User: How does a nanobody grip a site where exposed aromatic and aliphatic side chains lie beside charged groups? It has to cover the greasy surface without stranding polar atoms away from water. My target is the bacterial ribosomal silencing factor RsfS.

Target sequence: MDSRQATFAAANAAEAKKSLSTVVLDVRQVTLIADYFVIAGGDSTNQVRAIVDSVDEALSKLGYRQRSIEGKADGRWVLLDYGDIIVHVLHEKERNFYKLEQFWNNGLIVPKVEWERSE

Starting nanobody: EVQLVESGGGLVQPGRSLTLSCAASGFTISNNAMGWYRQAPGKQRELVAAIGGNSTNYADSVKGRFTISRDNAKNSIYLQMNSLRPEDTALYYCAAPNISRPTIYWGQGTQVTVSS

Modelled complex:
């Protein structure tokens, strides 16, 4: 499974838990750290943790093993590192405060129509 | 140890310009996104400008008046603030997202006051 398809699975896993404003960034041309960033959000710490579990389950089924998960217990800003894919899941308050996706060019955003599962 | 040290704040009249500087130590800025936030009295801290890769982003309230830039040789970023207005009065913070942990490195902030 290439990192693009796996990233799309992660984004859809976040959407399955009603993520607020899921963003996929293709960062292959701007960093060596990863191929893709996924930024997702929940309106409660419980929803954030549910999104994290959903994403981790989806990527595990595709053979991706987490290198680390940071911040899960607090449930406000969770970082999941899979090497080629880095997933940020934030409580909506932290999402609106930090605006992490705005640190990256809008042209790096993979449009939702490209990754959203059609069911 | 990562440190971000802002400088260049002060009291200026409306319509004037000011340049803020942020010197970074403990990491190399050329491979990282960085930005400026500001916090006006009684308001939440808000992102004002960000630079990452080869691109920049600005809050609508400052677009066209503020310019963020980077000097990799000096490991520093700058915020050029033109046509300053009283509503730009705030404590301005340099910031860098940590790519390995869910945190942001913050500077101590530099005060900008725009007043007659």
């Amino acid at each position: 499974m290439d990192s693009r398809q796996a990233t799309f699975a992660a984004a859809n896993a976040a959407e399955a838990k009603k993520s607020l404003s899921t963003v996929v960034l293709d960062v292959r041309q701007v960093t060596l750290i990863a191929d893709y960033f996924v930024i997702a959000g929940g309106d409660s710490t419980n929803q954030v943790r549910a999104i994290v579990d959903s994403v981790d389950e989806a990527l595990s089924k595709l053979g991706y093993r987490q290198r680390s998960i940071e911040g899960k217990a607090d449930g406000r800003w969770v970082l999941l590192d899979y090497g080629d894919i880095i997933v940020h899941v934030l409580h909506e308050k932290e999402r609106n405060f930090y605006k992490l996706e705005q640190f990256w060019n809008n042209g790096l955003i993979v449009p939702k129509v490209e990754w959203e599962r059609s069911e | 140890e990562v440190q971000l040290v802002e400088s260049g704040g002060g009291l200026v009249q409306p319509g004037r310009s000011l340049t803020l500087s942020c010197a970074a130590s403990g990491f190399t800025i050329s491979n990282n996104a960085m930005g400026w936030y500001r916090q006006a009295p009684g308001k939440q801290r808000e992102l004002v400008a960000a630079i990452g890769g080869n691109s920049t982003n600005y809050a609508d309230s400052v677009k066209g008046r503020f310019t963020i830039s980077r000097d990799n040789a000096k490991n520093s970023i700058y915020l050029q603030m033109n046509s300053l207005r009283p509503e730009d009065t705030a404590l301005y913070y340099c910031a860098a997202p940590n790519i390995s942990r869910p945190t942001i490195y913050w500077g101590q902030g530099t005060q900008v006051t725009v007043s007659s």

Expert: All structures and binding outcomes here come from computation, not measurement. Numbering is sequential along each chain, without an antibody scheme.

The binder's A33, Y37, L47, A50 and P97 surround F103 on a target helix, while CDR3 reaches the target's strand residues E70, W77 and L79. Each candidate is compared with the reference, the best design so far, beginning with this one.

User: If we introduce S55Y, should we expect the binder to improve?

Expert: No, expect no meaningful change. In CDR2, S55 touches target N105 and hydrogen-bonds to its backbone. Tyrosine bonds to the backbone of target F103 instead and lies against F103, W104 and N105. The wider contact brings no evident benefit, so serine stays.

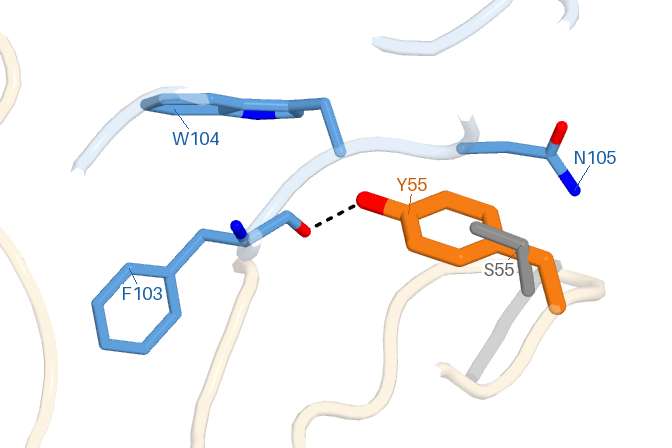
S55Y, with the old side chain gray, the new one orange, and target F103, W104 and N105 blue. Each close-up shows one of several predicted models, with close polar atoms joined by dashes; the text goes by what most predictions agree on, which may be fewer bonds.

User: Weaker or stronger: the binder with A33W, M34Y and A50L?

Expert: Much weaker, by prediction. Both alanines sit against target F103, A33 also meets target W104, and M34 only grazes F103. The candidate cannot be placed reliably. Crowding around F103 is plausible, though no single substitution can be blamed.

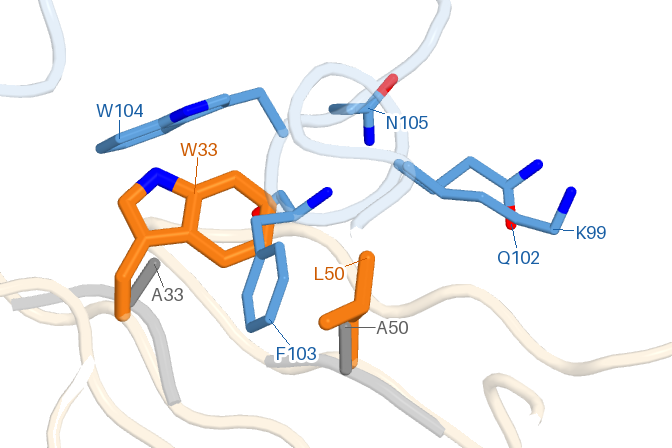
A33W and A50L laid onto the earlier pose, near target F103 and W104.

User: I need a binder at least as good as the reference. Does M34I with S55Y and P102W clear that bar?

Expert: No, it is predicted to fall short. P102 in CDR3 rests against target E70, W77 and L79, and the candidate's own contacts are uncertain. Since S55Y alone is neutral, suspicion falls on the bulky tryptophan or on M34I.

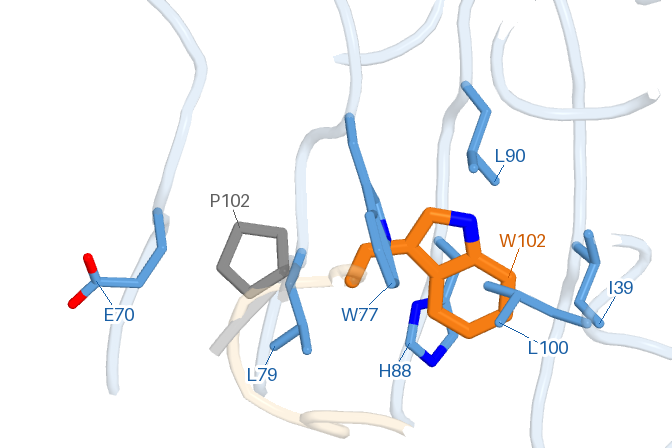
P102W laid onto the earlier pose, near target E70, W77 and L79.

User: Should we expect improvement from P97L, R101K and T103V?

Expert: No, expect about the same, so the reference stands. In CDR3, leucine keeps proline's contacts with target L100 and F103 and adds W77. Lysine preserves the salt bridge to target E70, and valine, like threonine, skims W77. Binder S55 loses its packing against target N105. These look like chemically even trades.

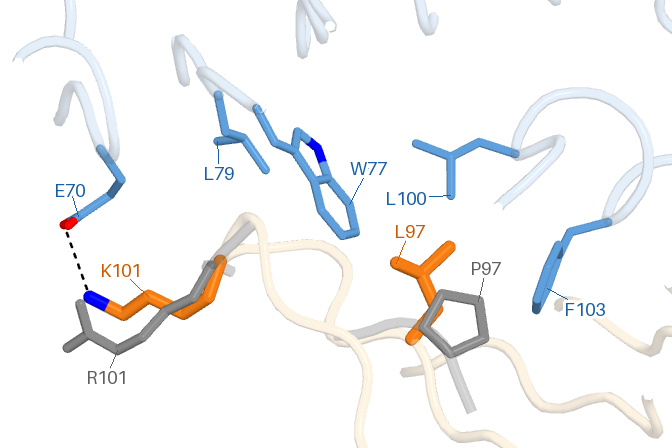
P97L and R101K with target E70, W77, L100 and F103.

User: Weaker or stronger with A50V, P102D and I104L?

Expert: Far weaker in the prediction, with no dependable pose. In the reference, A50 meets target F103, I104 meets target W77 and Y98, and P102 lies against target E70. Aspartate could repel that glutamate, but its effect is not isolated.

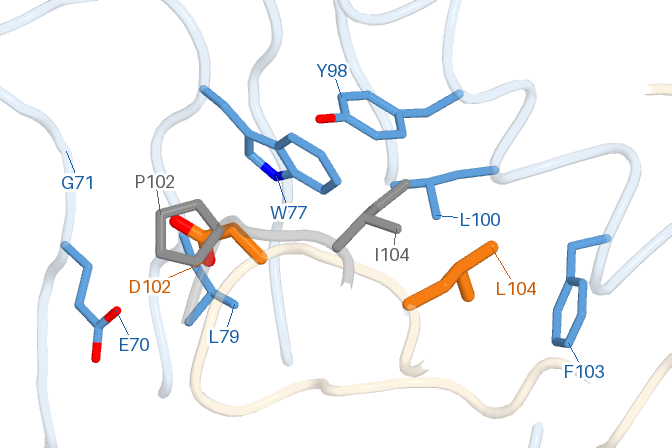
P102D and I104L with target E70, W77 and Y98.

User: Does N57R at least match the reference?

Expert: No, predicted binding falls short. N57 in CDR2 hydrogen-bonds to the target backbone at Q102 and W104. The arginine candidate has no trustworthy placement; its long, charged side chain may be unable to reproduce the compact amide's bonds.

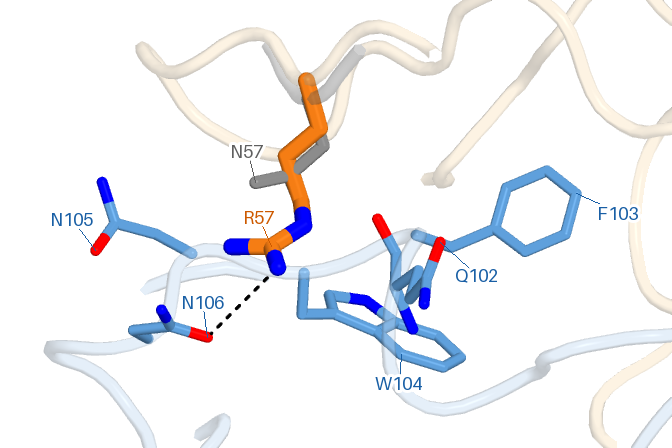
N57R with target Q102, W104 and N105.

User: If we introduce A33G, should the binder improve?

Expert: Yes, improvement is expected, and this becomes the reference. Removing the CDR1 methyl group gives up most contact with target F103 and W104, but binder N31 gains hydrogen bonds to target T31 and the backbone of L32. Glycine may let CDR1 settle closer to that target loop.

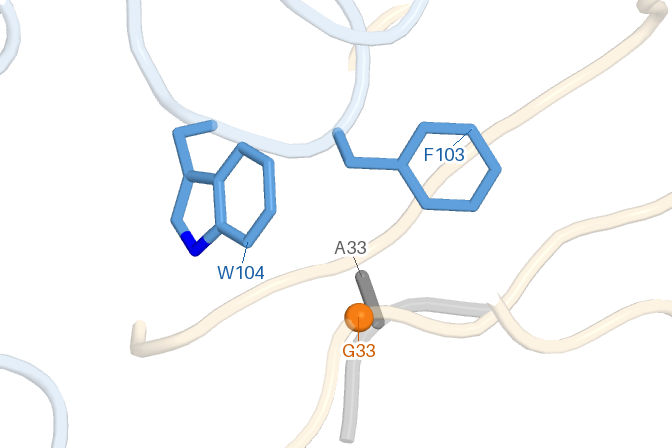
A33G with target F103 and W104.

User: Weaker or stronger with M34F, G35F and T103W?

Expert: Predicted to be much weaker. Binder M34 and G35 hardly reach target F103, and T103 only brushes target W77. No reliable pose emerges, but light contact need not mean there is room for aromatic rings.

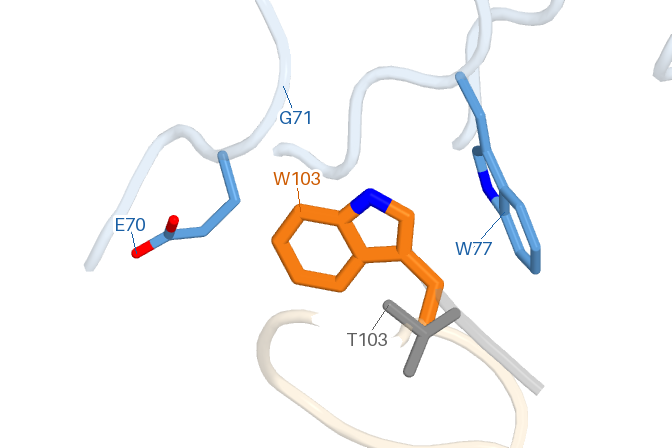
T103W laid onto the earlier pose, near target E70, G71 and W77.

User: Does a candidate with S55G, I99M and I104V clear the reference's bar?

Expert: Yes, it is predicted to surpass it, and all three carry forward. I99 in CDR3 contacts target I33, whereas the longer, flexible methionine also reaches F37 and W104. Valine retains target W77 and Y98. Glycine surrenders the bond to target N105, and hydrogen bonds from binder N31 to target L32 and binder G52 to target F103 also go. Methionine's broader hydrophobic contact may outweigh these losses, though the credit belongs to the set.

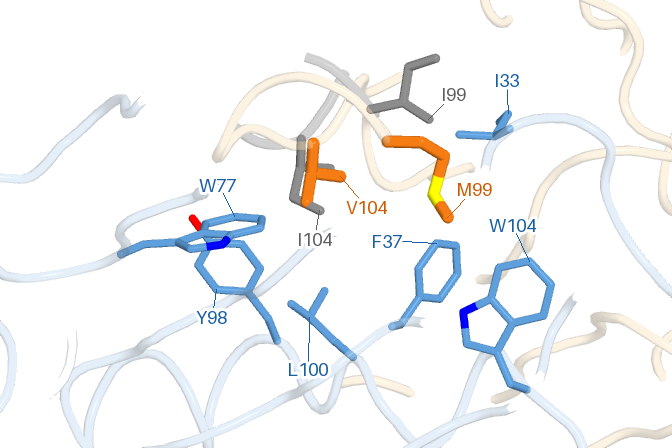
I99M and I104V with target I33, F37, W77, Y98 and W104.

User: Should we expect a gain from I51Y, P102Y and V104M?

Expert: No, expect a steep decline. Binder position 51 stays marginal to target F103. Tyrosine at 102 trades target L79 for G71, and methionine at 104 trades target W77 for F103. Binder P97 loses target L100, while M99 leaves target I33 for H88. The larger side chains seem to unseat CDR3 from its hydrophobic partners.

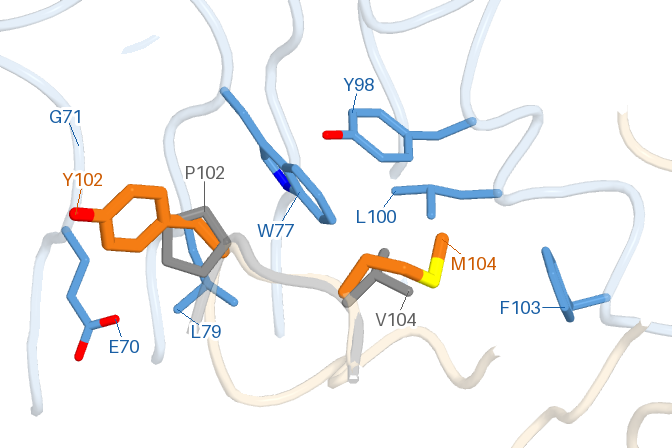
P102Y and V104M with target G71, W77, L79 and F103.

User: Weaker or stronger: the binder with G35L?

Expert: Much weaker, as modelled. Leucine presses against target F103, which glycine scarcely touches, and the pose shifts. Framework Y37 loses target F103 and its bond to the Y98 backbone, moving to F97, and binder L47 loses target Q102. Despite a new backbone bond from binder G33 to F103, the leucine appears to take space that the target ring needs.

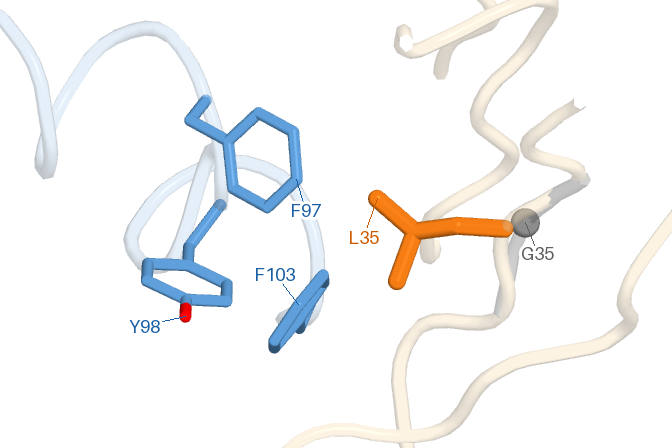
G35L with target F97, Y98 and F103, the old binder laid onto the new pose.

User: Is G35D at least as good as the reference?

Expert: No, it is predicted to fall far short, and its placement is unresolved. Aspartate would add both bulk and charge near target F103. Together with the leucine result, this suggests that position 35 has little room for a side chain.

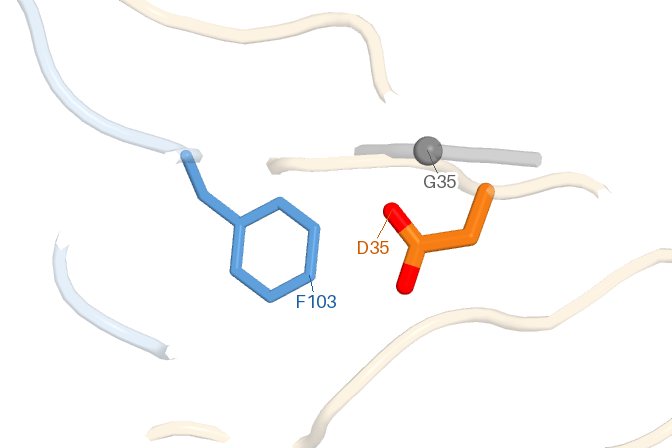
G35D with target F103.

User: Would N31L, M34F and N54Y improve the binder?

Expert: No, expect a large decline. Leucine touches target V30, but the hydrogen bond to T31 disappears. Tyrosine reaches target I109, where N54 merely skims N105, and position 34 remains peripheral. Framework L47 loses target Q102 and F103, so contacts at the rim may come at the centre's expense.

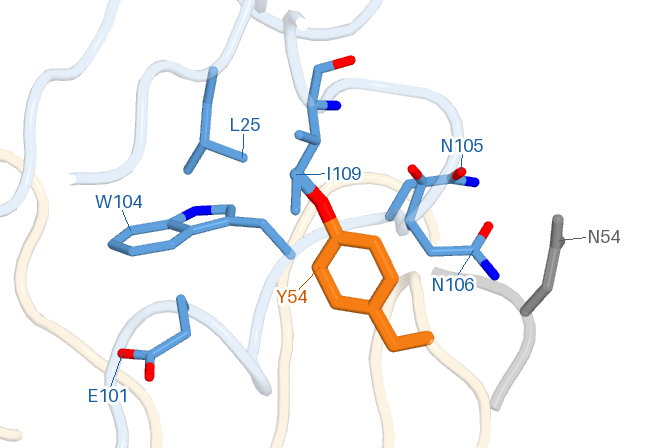
N54Y with target N105 and I109, the old binder laid onto the new pose.

User: Weaker or stronger with M34K alone?

Expert: Weaker, by prediction. Either side chain makes only glancing contact with target F103, so the interface does not explain it. This position usually faces a nanobody's core, where a charge would be costly.

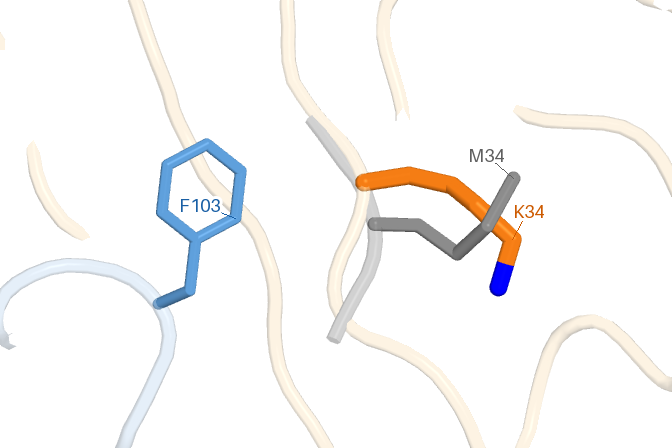
M34K with target F103.

User: Do I51E, S100M and P102E together meet the reference's standard?

Expert: No, they are expected to fall short. Position 51 still barely reaches target F103. Methionine at 100 finds target I33 and I86, and new backbone hydrogen bonds form, but binder M99 loses I33. Glutamate at 102 gives up proline's contact with target L79 and puts negative charge beside target E70, which may cancel the gains.

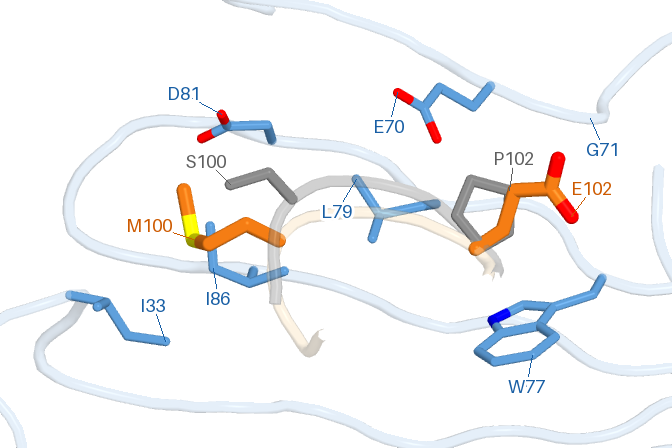
P102E and S100M with target I33, E70, L79 and I86.

User: If we introduce G52V, should we expect improvement?

Expert: No, expect a decline. This CDR2 glycine lightly touches target F103 and N105, while valine contacts V30, F103 and W104. Binder N57 gains a bond to the target's N105 backbone but stops packing against Q102, and binder W106 gains target Y98. The added contacts do not explain a decline; perhaps valine strains a backbone suited to glycine.

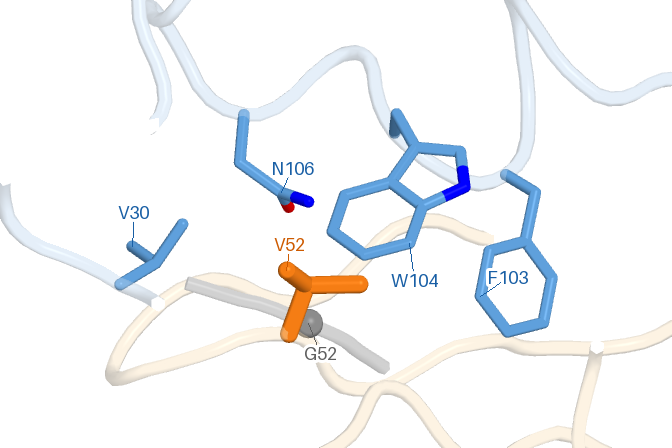
G52V with target V30, F103 and W104.

User: Weaker or stronger with M34F alone?

Expert: Predicted binding is weaker. Contact with target F103 stays minimal and offers no explanation. Since both lysine and phenylalanine do worse, methionine may best fit the binder's own interior.

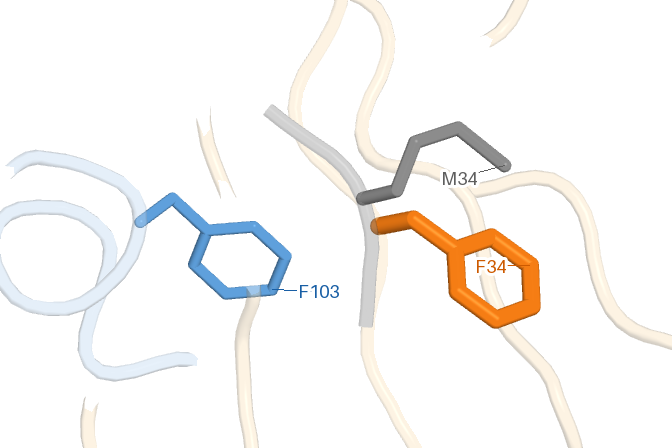
M34F with target F103.

User: Does the candidate with N31L, N54A and N57S hold level with the reference?

Expert: No, it falls short in the prediction. Leucine loses the hydrogen bond to target T31, while alanine picks up target L108. Serine keeps the bond to the target's Q102 backbone but lacks asparagine's packing there. Either loss could contribute.

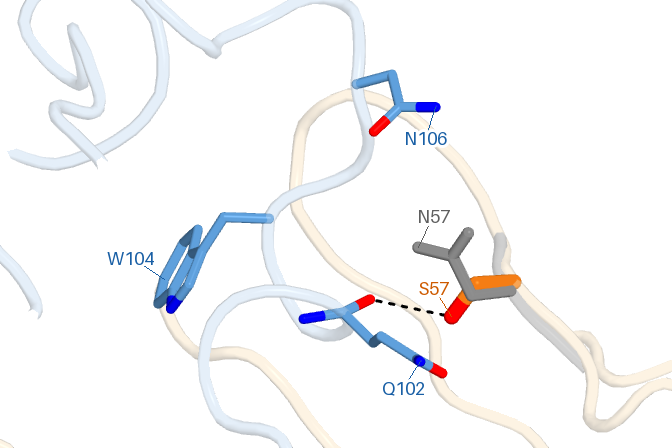
N57S with target Q102, W104 and N106.

User: If we introduce S100R, should we expect the binder to improve?

Expert: Yes, a large improvement is expected, making this the reference. Serine in CDR3 hardly touches target E70 and L79. Arginine forms a salt bridge with target D81, hydrogen-bonds to the I33 backbone and lies against I86. The bonds from binder N31 to target L32 and binder G52 to target F103 also return. A long nonpolar stem with a charged tip seems to suit this mixed surface, despite the nearby positive charge of target R67.

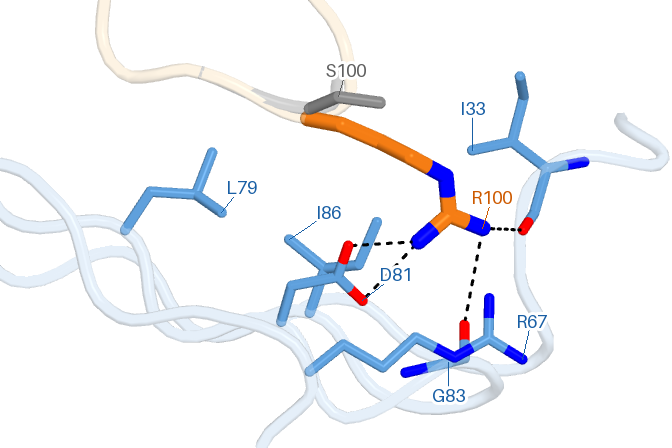
S100R with target I33, R67, D81 and I86.

User: Which design is best overall?

Expert: The one carrying A33G, S55G, I99M, S100R and I104V. It is predicted to bind far better than the start, with a confidently modelled interface.

Final sequence: EVQLVESGGGLVQPGRSLTLSCAASGFTISNNGMGWYRQAPGKQRELVAAIGGNGTNYADSVKGRFTISRDNAKNSIYLQMNSLRPEDTALYYCAAPNMRRPTVYWGQGTQVTVSS

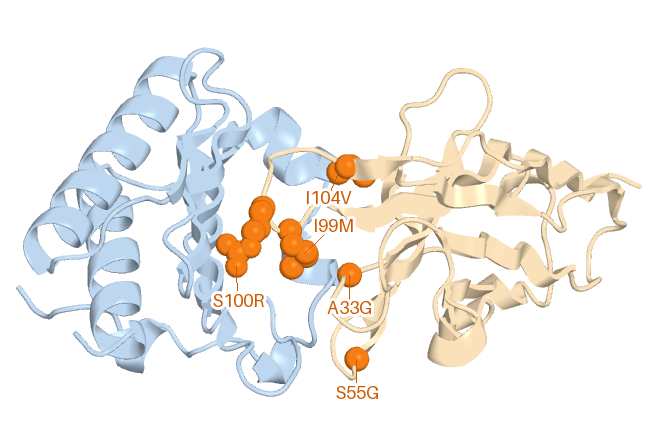
The final complex, with the target pale blue, the binder pale orange and side chains that differ from the start as orange spheres.

User: What does this target want from a binder?

Expert: The predictions favor a hydrophobic cradle for target F103, built from binder Y37, L47, A50 and P97, with glycine at 33, 35 and 52 apparently leaving room for a close fit. Around it, binder N31 and N57 supply hydrogen bonds to the target's T31 and L32 loop and its Q102 and W104 backbone.

In CDR3, they favor moderately sized nonpolar residues: M99 against target I33, F37 and W104, P102 against target W77 and L79, and V104 against target W77 and Y98. Positive side chains pair with the target's acids, arginine at 100 with D81 and arginine, or probably lysine, at 101 with E70.

They disfavor bulk at binder positions 35 and 52, lysine or phenylalanine in place of M34, and arginine at 57. Acidic or aromatic residues at 102 also look poor, though they appear only alongside other substitutions. Added contact is favored where it reaches a complementary partner and leaves the fit around target F103 intact.